The target is the ferredoxin subunit of the bacterial naphthalene 1,2-dioxygenase system.

Target sequence: MSDITNELVARSEEIEEGGMQGFTVQGRQIAIYRVDGQLYATDNICTHGHALMTDGYLEDRVIECPLHGGRFDVATGEGLGAPITCALACHMVEESDGQIRITLNGDNA

Starting minibinder sequence: SLRERIEKFFEKNPKLKEILEKELYLYFDEIESNPKLSKKVLVSMRQLEKGKISDAGAIFMIRKIIEKARENILAR

Folding the sequences together gives this model.
């Protein structure tokens, strides 16, 4: 079901397996990750500090923030241990016909 | 080879070479023999070359790979 919030952000080949890329979508900084062929999207600003998740370390579905090592599950945004006390916002990402589209989750506005 | 790719990367990125080269080669055999670690090194270098991460991000990622290689050796 497409609507006006389903924004085209990239072609499929721009995000390789194990890679990630930052985008600005409707004024929000978003990170998109590819893990085991699947795309996931979160806010790109670390909840723990002023670092970008796309400068972090991606292992499987776990993104580690480069500032203080906070770890999050990219599929759920859930923090994976101390000192993380809040979740990273996740967004809907779809891939079809070689195109990547995103629908922002408004919860962390 | 992985060694040749890393040498080419450091030739194009002399500041990263200064920061990372000694430690990376210290653990090179473990990194080369571990497909997960070697793939992550290549991804990190491609991400930087494509402008998708910063120099600081590449340094962080490659240092994490080195750290994991060191941990693997110590666990043996």
């Amino acid at each position: 079901m497409s609507d006006i919030t389903n924004e085209l952000v990239a072609r499929s080949e721009e995000i390789e397996e194990g890679g990630m890329q930052g985008f600005t979508v409707q004024g929000r900084q978003i990170a998109i990750y590819r893990v085991d062929g699947q795309l996931y999207a979160t806010d790109n600003i670390c909840t723990h500090g002023h670092a970008l998740m796309t400068d972090g370390y991606l292992e499987d579905r776990v993104i580690e923030c480069p500032l203080h090592g906070g770890r999050f599950d990219v599929a759920t945004g859930e923090g994976l241990g101390a000192p993380i006390t809040c979740a990273l916002a996740c967004h809907m990402v779809e891939e079809s016909d070689g195109q990547i589209r995103i629908t922002l989750n408004g919860d962390n506005a | 080879s992985l060694r040749e790719r890393i040498e080419k990367f450091f030739e194009k990125n002399p500041k990263l070479k200064e920061i990372l080269e000694k430690e990376l080669y210290l653990y090179f055999d473990e990194i080369e023999s571990n497909p997960k670690l070697s793939k992550k090194v290549l991804v990190s270098m491609r991400q930087l070359e494509k402008g998708k991460i910063s120099d600081a991000g590449a340094i962080f990622m490659i240092r994490k790979i080195i750290e994991k290689a060191r941990e693997n050796i110590l666990a043996r």

All structures and binding effects described here come from computation rather than measurement.

## Trial 1: R46E

Summary for R46E in the binder: a predicted setback. R46, on helix 3, forms a salt bridge with target E16, whereas the variant has no reliably modelled binding position. Placing one carboxylate against another probably turns attraction into repulsion. The starting design remains the current lead.

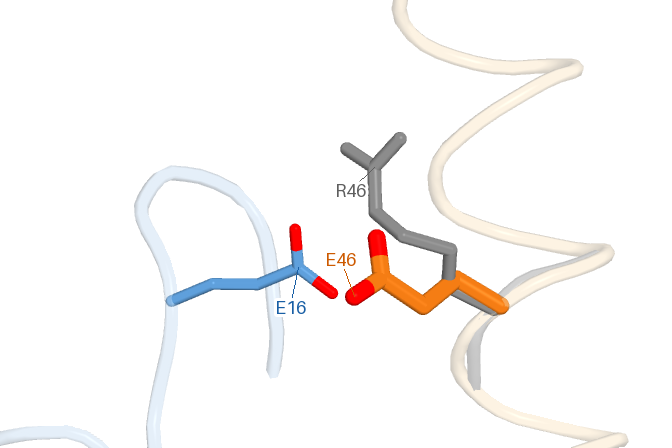
R46E is overlaid on the earlier pose beside target E16, with the old side chain gray, the new one orange and the target blue. In every panel, a dashed line is a polar contact in that particular model; the text counts only contacts that most of the models share.

## Trial 2: K52H

If K52H is introduced, binding is predicted to improve greatly. Both loop residues pack against target Q21 and hydrogen-bond to it, but histidine gives up lysine's bond to the target E14 backbone. Elsewhere, binder K36 gains a salt bridge with target E59, and binder Q47 settles against target G19, so the benefit may be indirect. This variant becomes the current lead.

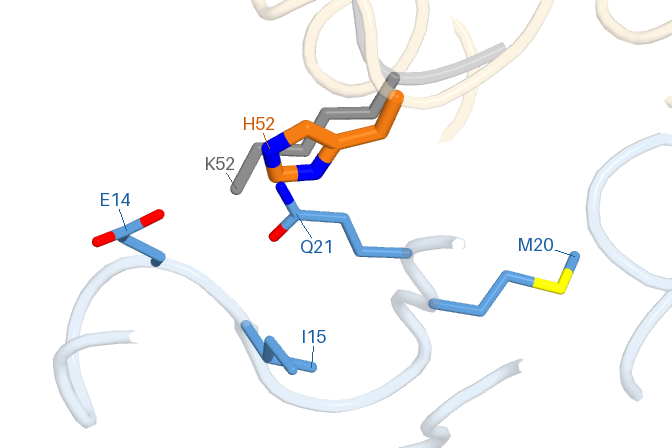
K52H is shown with target E14, I15, M20 and Q21.

## Trial 3: H52N

With H52N, the binder is expected to bind less tightly. Asparagine still rests against target Q21 but makes no hydrogen bond to it, and binder K36 loses its salt bridge with target E59. Either loss could contribute in this design. H52 stays.

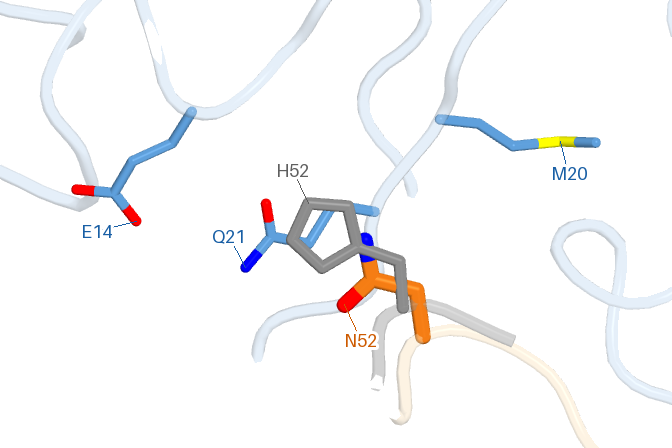
H52N is shown with target E14, M20 and Q21.

## Trial 4: F60W

Summary for F60W: a large predicted setback. F60, on binder helix 4, lies against target G56, Y57, E64 and P66. The tryptophan variant cannot be placed with confidence, which suggests that this patch does not accommodate the larger ring system. F60 is kept.

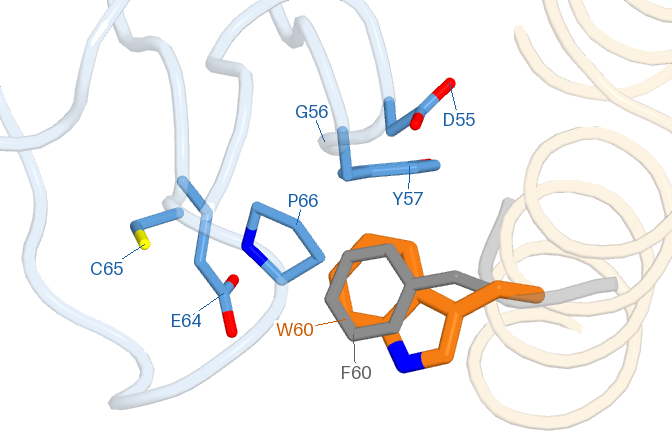
F60W is shown with target D55, G56, Y57, E64, C65 and P66.

## Trial 5: Q47N

If Q47N is introduced, binding is predicted to weaken sharply. From binder helix 3, Q47 contacts target G19 and hydrogen-bonds to the target M20 backbone. Asparagine keeps the amide but is one methylene shorter, probably too short for that bond. No dependable complex emerges, and Q47 stays.

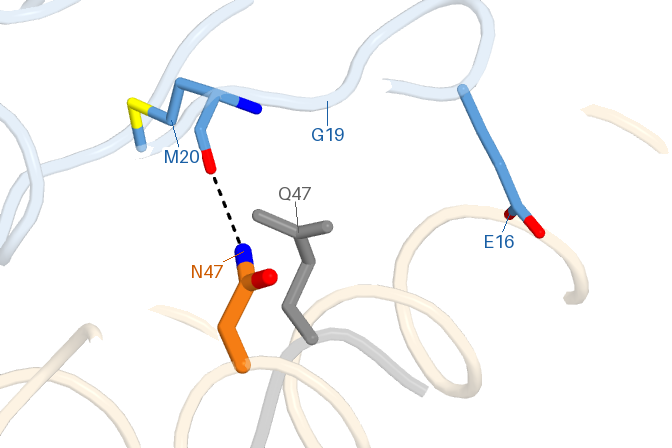
Q47N is shown with target E16, G19 and M20.

## Trial 6: K68M

With K68M, the binder is expected to hold the target less tightly. K68, on helix 4, lies against target Y57 and pairs with target E59, while uncharged methionine only grazes Y57. Binder K40 picks up a salt bridge to E59 but loses its hydrogen bond to the target L58 backbone, and binder M61 loses contact with target D55. The new bridge apparently does not cover these losses, and K68 is retained.

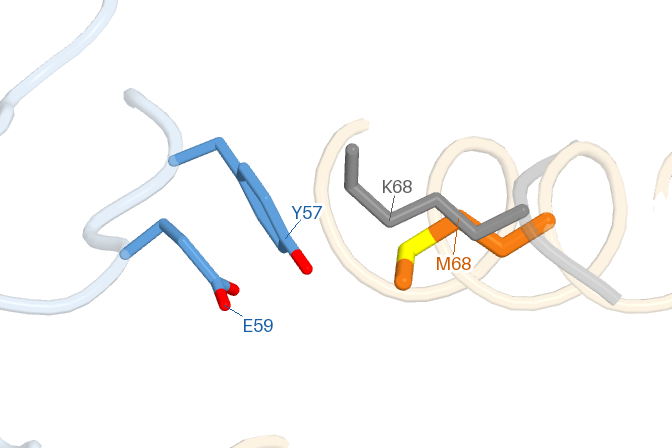
K68M is shown with target Y57 and E59.

## Trial 7: Q47I

Summary for Q47I: a major setback in predicted binding. Isoleucine's branched hydrocarbon side chain cannot reproduce glutamine's hydrogen bond to the target M20 backbone, which may be why the binder's placement becomes uncertain. The current lead is unchanged.

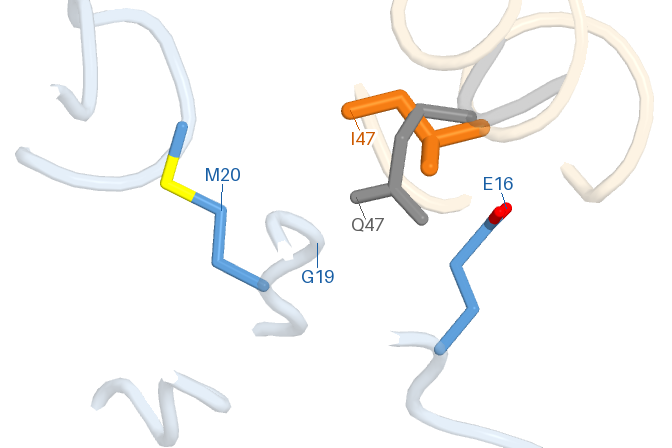
Q47I is overlaid on the earlier pose beside target E16, G19 and M20.

## Trial 8: Q47S

If Q47S is introduced, modelled binding becomes much weaker, with no trustworthy bound arrangement. Serine can form hydrogen bonds, but probably cannot reach target G19 and M20 as glutamine does. Polarity alone seems insufficient, and Q47 remains.

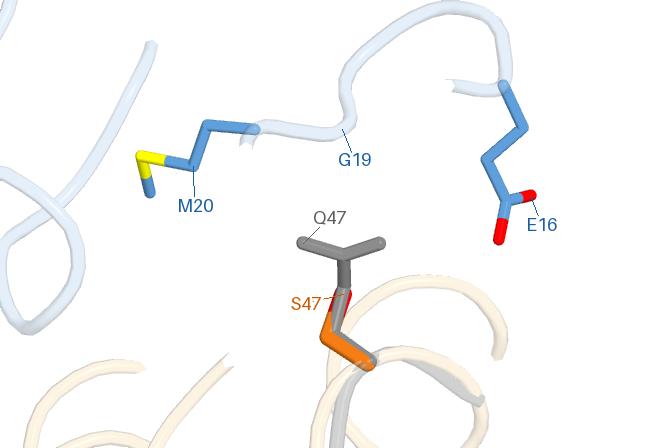
Q47S is overlaid on the earlier pose beside target E16, G19 and M20.

## Trial 9: Q47F

With Q47F, the binder is expected to bind far less tightly. Phenylalanine has ample size but no polar group to offer the target M20 backbone, and its ring may crowd target G19. The modelled complex is too uncertain to confirm this. The substitution is dropped.

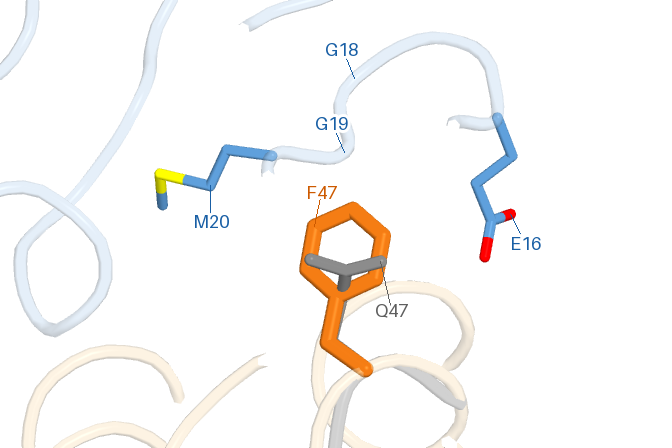
Q47F is overlaid on the earlier pose beside target E16, G18, G19 and M20.

## Trial 10: F60V

Summary for F60V: a severe predicted setback. Valine is probably too small to cover the target surface around Y57 and P66 as phenylalanine does, and no convincing binding mode appears. Together with F60W, this suggests that the site selects for shape as well as hydrophobicity. F60 stays.

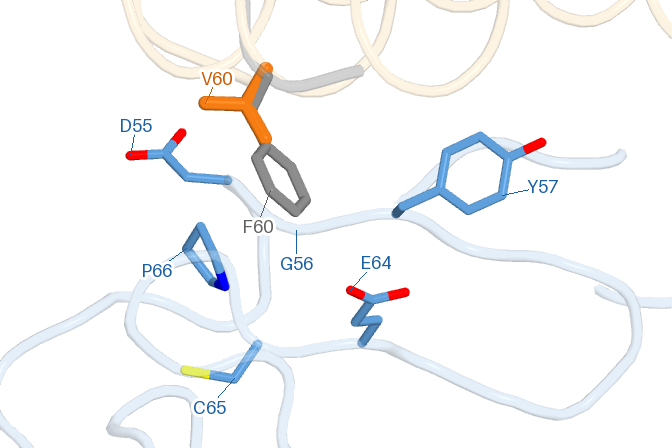
F60V is overlaid on the earlier pose beside target D55, G56, Y57, E64, C65 and P66.

## Trial 11: I53V

If I53V is introduced, binding is predicted to improve. In the binder loop, I53 only brushes target T54 and D55, whereas valine packs against D55. Removing one carbon may let the loop sit more snugly, although binder M61 loses its contact with target M20. The current lead now carries K52H+I53V.

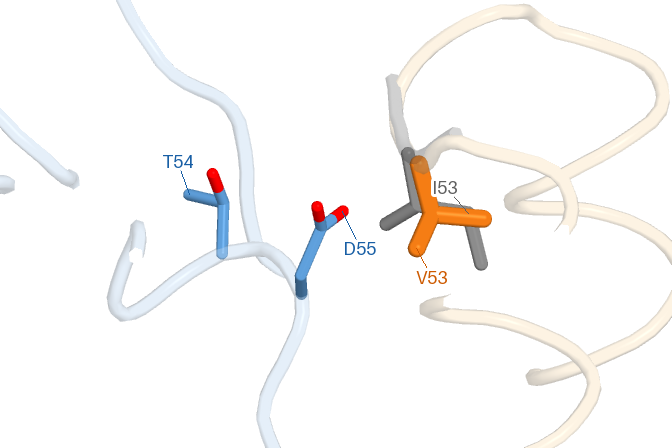
I53V is shown with target T54 and D55.

## Trial 12: M61L

With M61L, the binder is expected to bind much less tightly. M61, on helix 4, rests on target G56, while leucine contacts target Y57 instead. A branched side chain may fit this spot less well than a flexible, linear one, but the contacts do not explain so large a loss. Leucine is not carried forward.

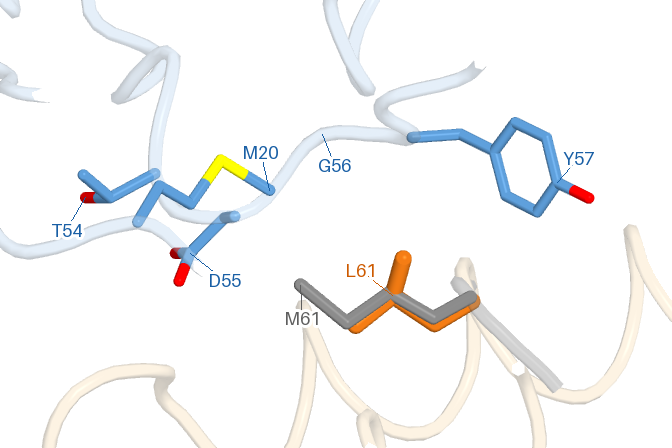
M61L is shown with target M20, T54, D55, G56 and Y57.

## Trial 13: M61R

Summary for M61R: a predicted improvement. Where methionine simply rests on target G56, arginine lies against target M20 and hydrogen-bonds to the backbone of target T54 and G56. Its long stem and a guanidinium tip suited to backbone carbonyls plausibly explain the gain, even though binder R46 loses its packing against target E16. The current lead becomes K52H+I53V+M61R.

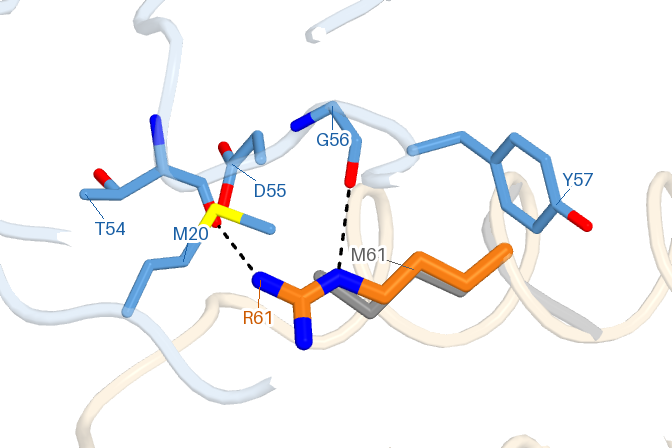
M61R is shown with target M20, T54, D55, G56 and Y57.

## Trial 14: Q47N

If Q47N is introduced into this lead, predicted binding again weakens greatly. Asparagine only skims target E16, G19 and M20, without glutamine's packing on G19 or its bond to the M20 backbone. This supports the inference that the amide needs glutamine's full reach. Q47 is kept.

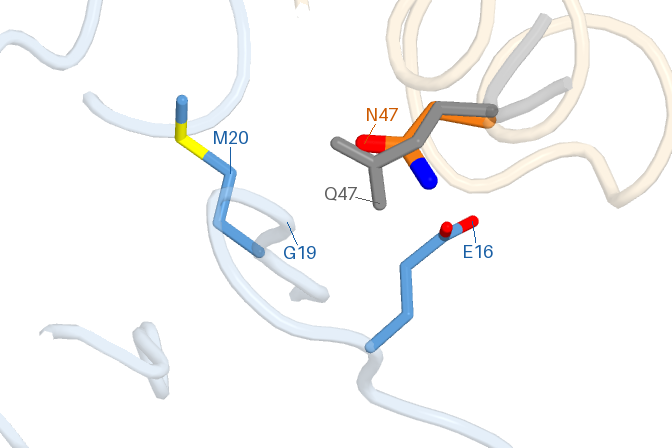
Q47N is shown with target E16, G19 and M20.

## Trial 15: S54K

With S54K, much weaker binding is expected. S54, in the binder loop, hydrogen-bonds to target D55 through both its backbone and its hydroxyl. Lysine keeps only the backbone bond and forms no salt bridge, despite its complementary charge. A short, well-positioned donor seems to matter more than charge here, and S54 stays.

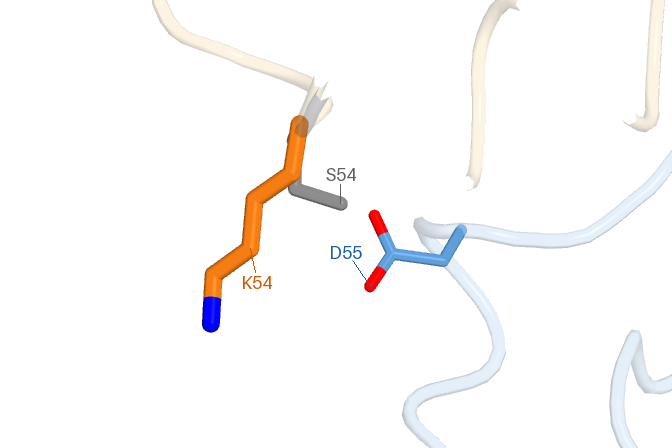
S54K is shown with target D55.

## Trial 16: H52N

Summary for H52N in the current lead: a roughly neutral change in predicted binding. Asparagine again keeps the packing against target Q21 and loses the hydrogen bond, while binder K40 loses contact with target Y57. Since the same substitution is a setback in trial 3, its cost appears to depend on the rest of the interface. H52 is retained.

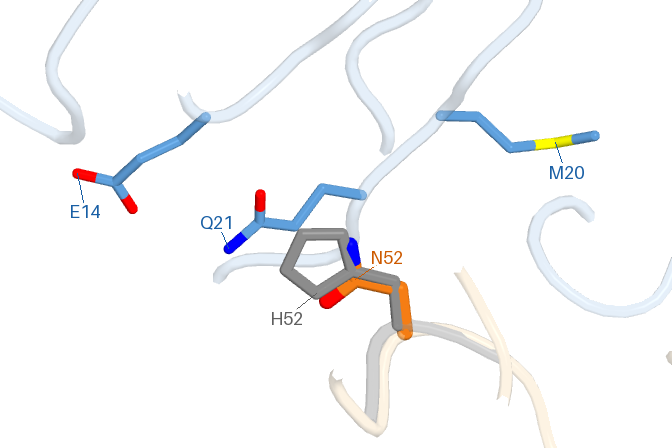
H52N is shown with target E14, M20 and Q21.

## Trial 17: V43L

If V43L is introduced, binding is predicted to stay about the same. V43, on binder helix 3, contacts target E16, and leucine extends that contact to target G18 and G19. Binder K40 meanwhile loses its packing against target Y57, which may cancel the gain. The current lead keeps V43.

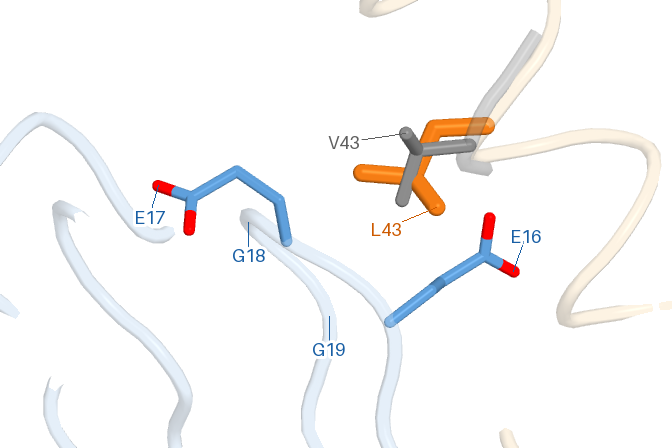
V43L is shown with target E16, E17, G18 and G19.

## The resulting design

The best design overall carries K52H+I53V+M61R. It is predicted to bind far better than the starting design, and its interface is modelled with confidence.

Final sequence: SLRERIEKFFEKNPKLKEILEKELYLYFDEIESNPKLSKKVLVSMRQLEKGHVSDAGAIFRIRKIIEKARENILAR

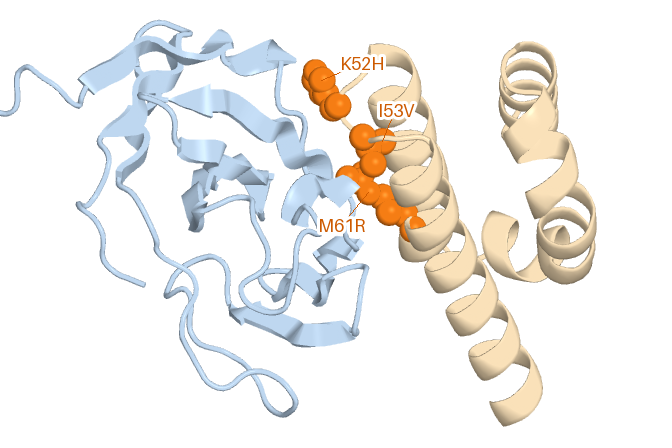
The final complex is shown with the target pale blue, the binder pale orange and the side chains that differ from the start as orange spheres.

## What the target asks of a binder

The predictions favor side chains that reach the target's backbone and hydrogen-bond to it: glutamine at binder position 47 for target M20, and arginine at 61 for target T54 and G56. Asparagine, serine, isoleucine and phenylalanine at 47 all fare much worse, as does leucine at 61. At binder position 60, phenylalanine suits the patch around target Y57 and P66 far better than larger tryptophan or smaller valine.

In the binder loop, the predictions favor serine over lysine at 54 and valine over isoleucine at 53, both facing target D55. Position 52, against target Q21, strongly prefers histidine to lysine, with asparagine matching histidine only in the final design.

Around these contacts, the modelled binder meets acidic residues with positive charges: R46 and K50 pair with target E16, K40 with target E59, and K64 with target E64. The predictions discourage glutamate at binder position 46 and methionine at 68, where lysine ends up against target Y57. Binder position 43 accepts valine or leucine, and the extra contact from leucine brings no predicted gain.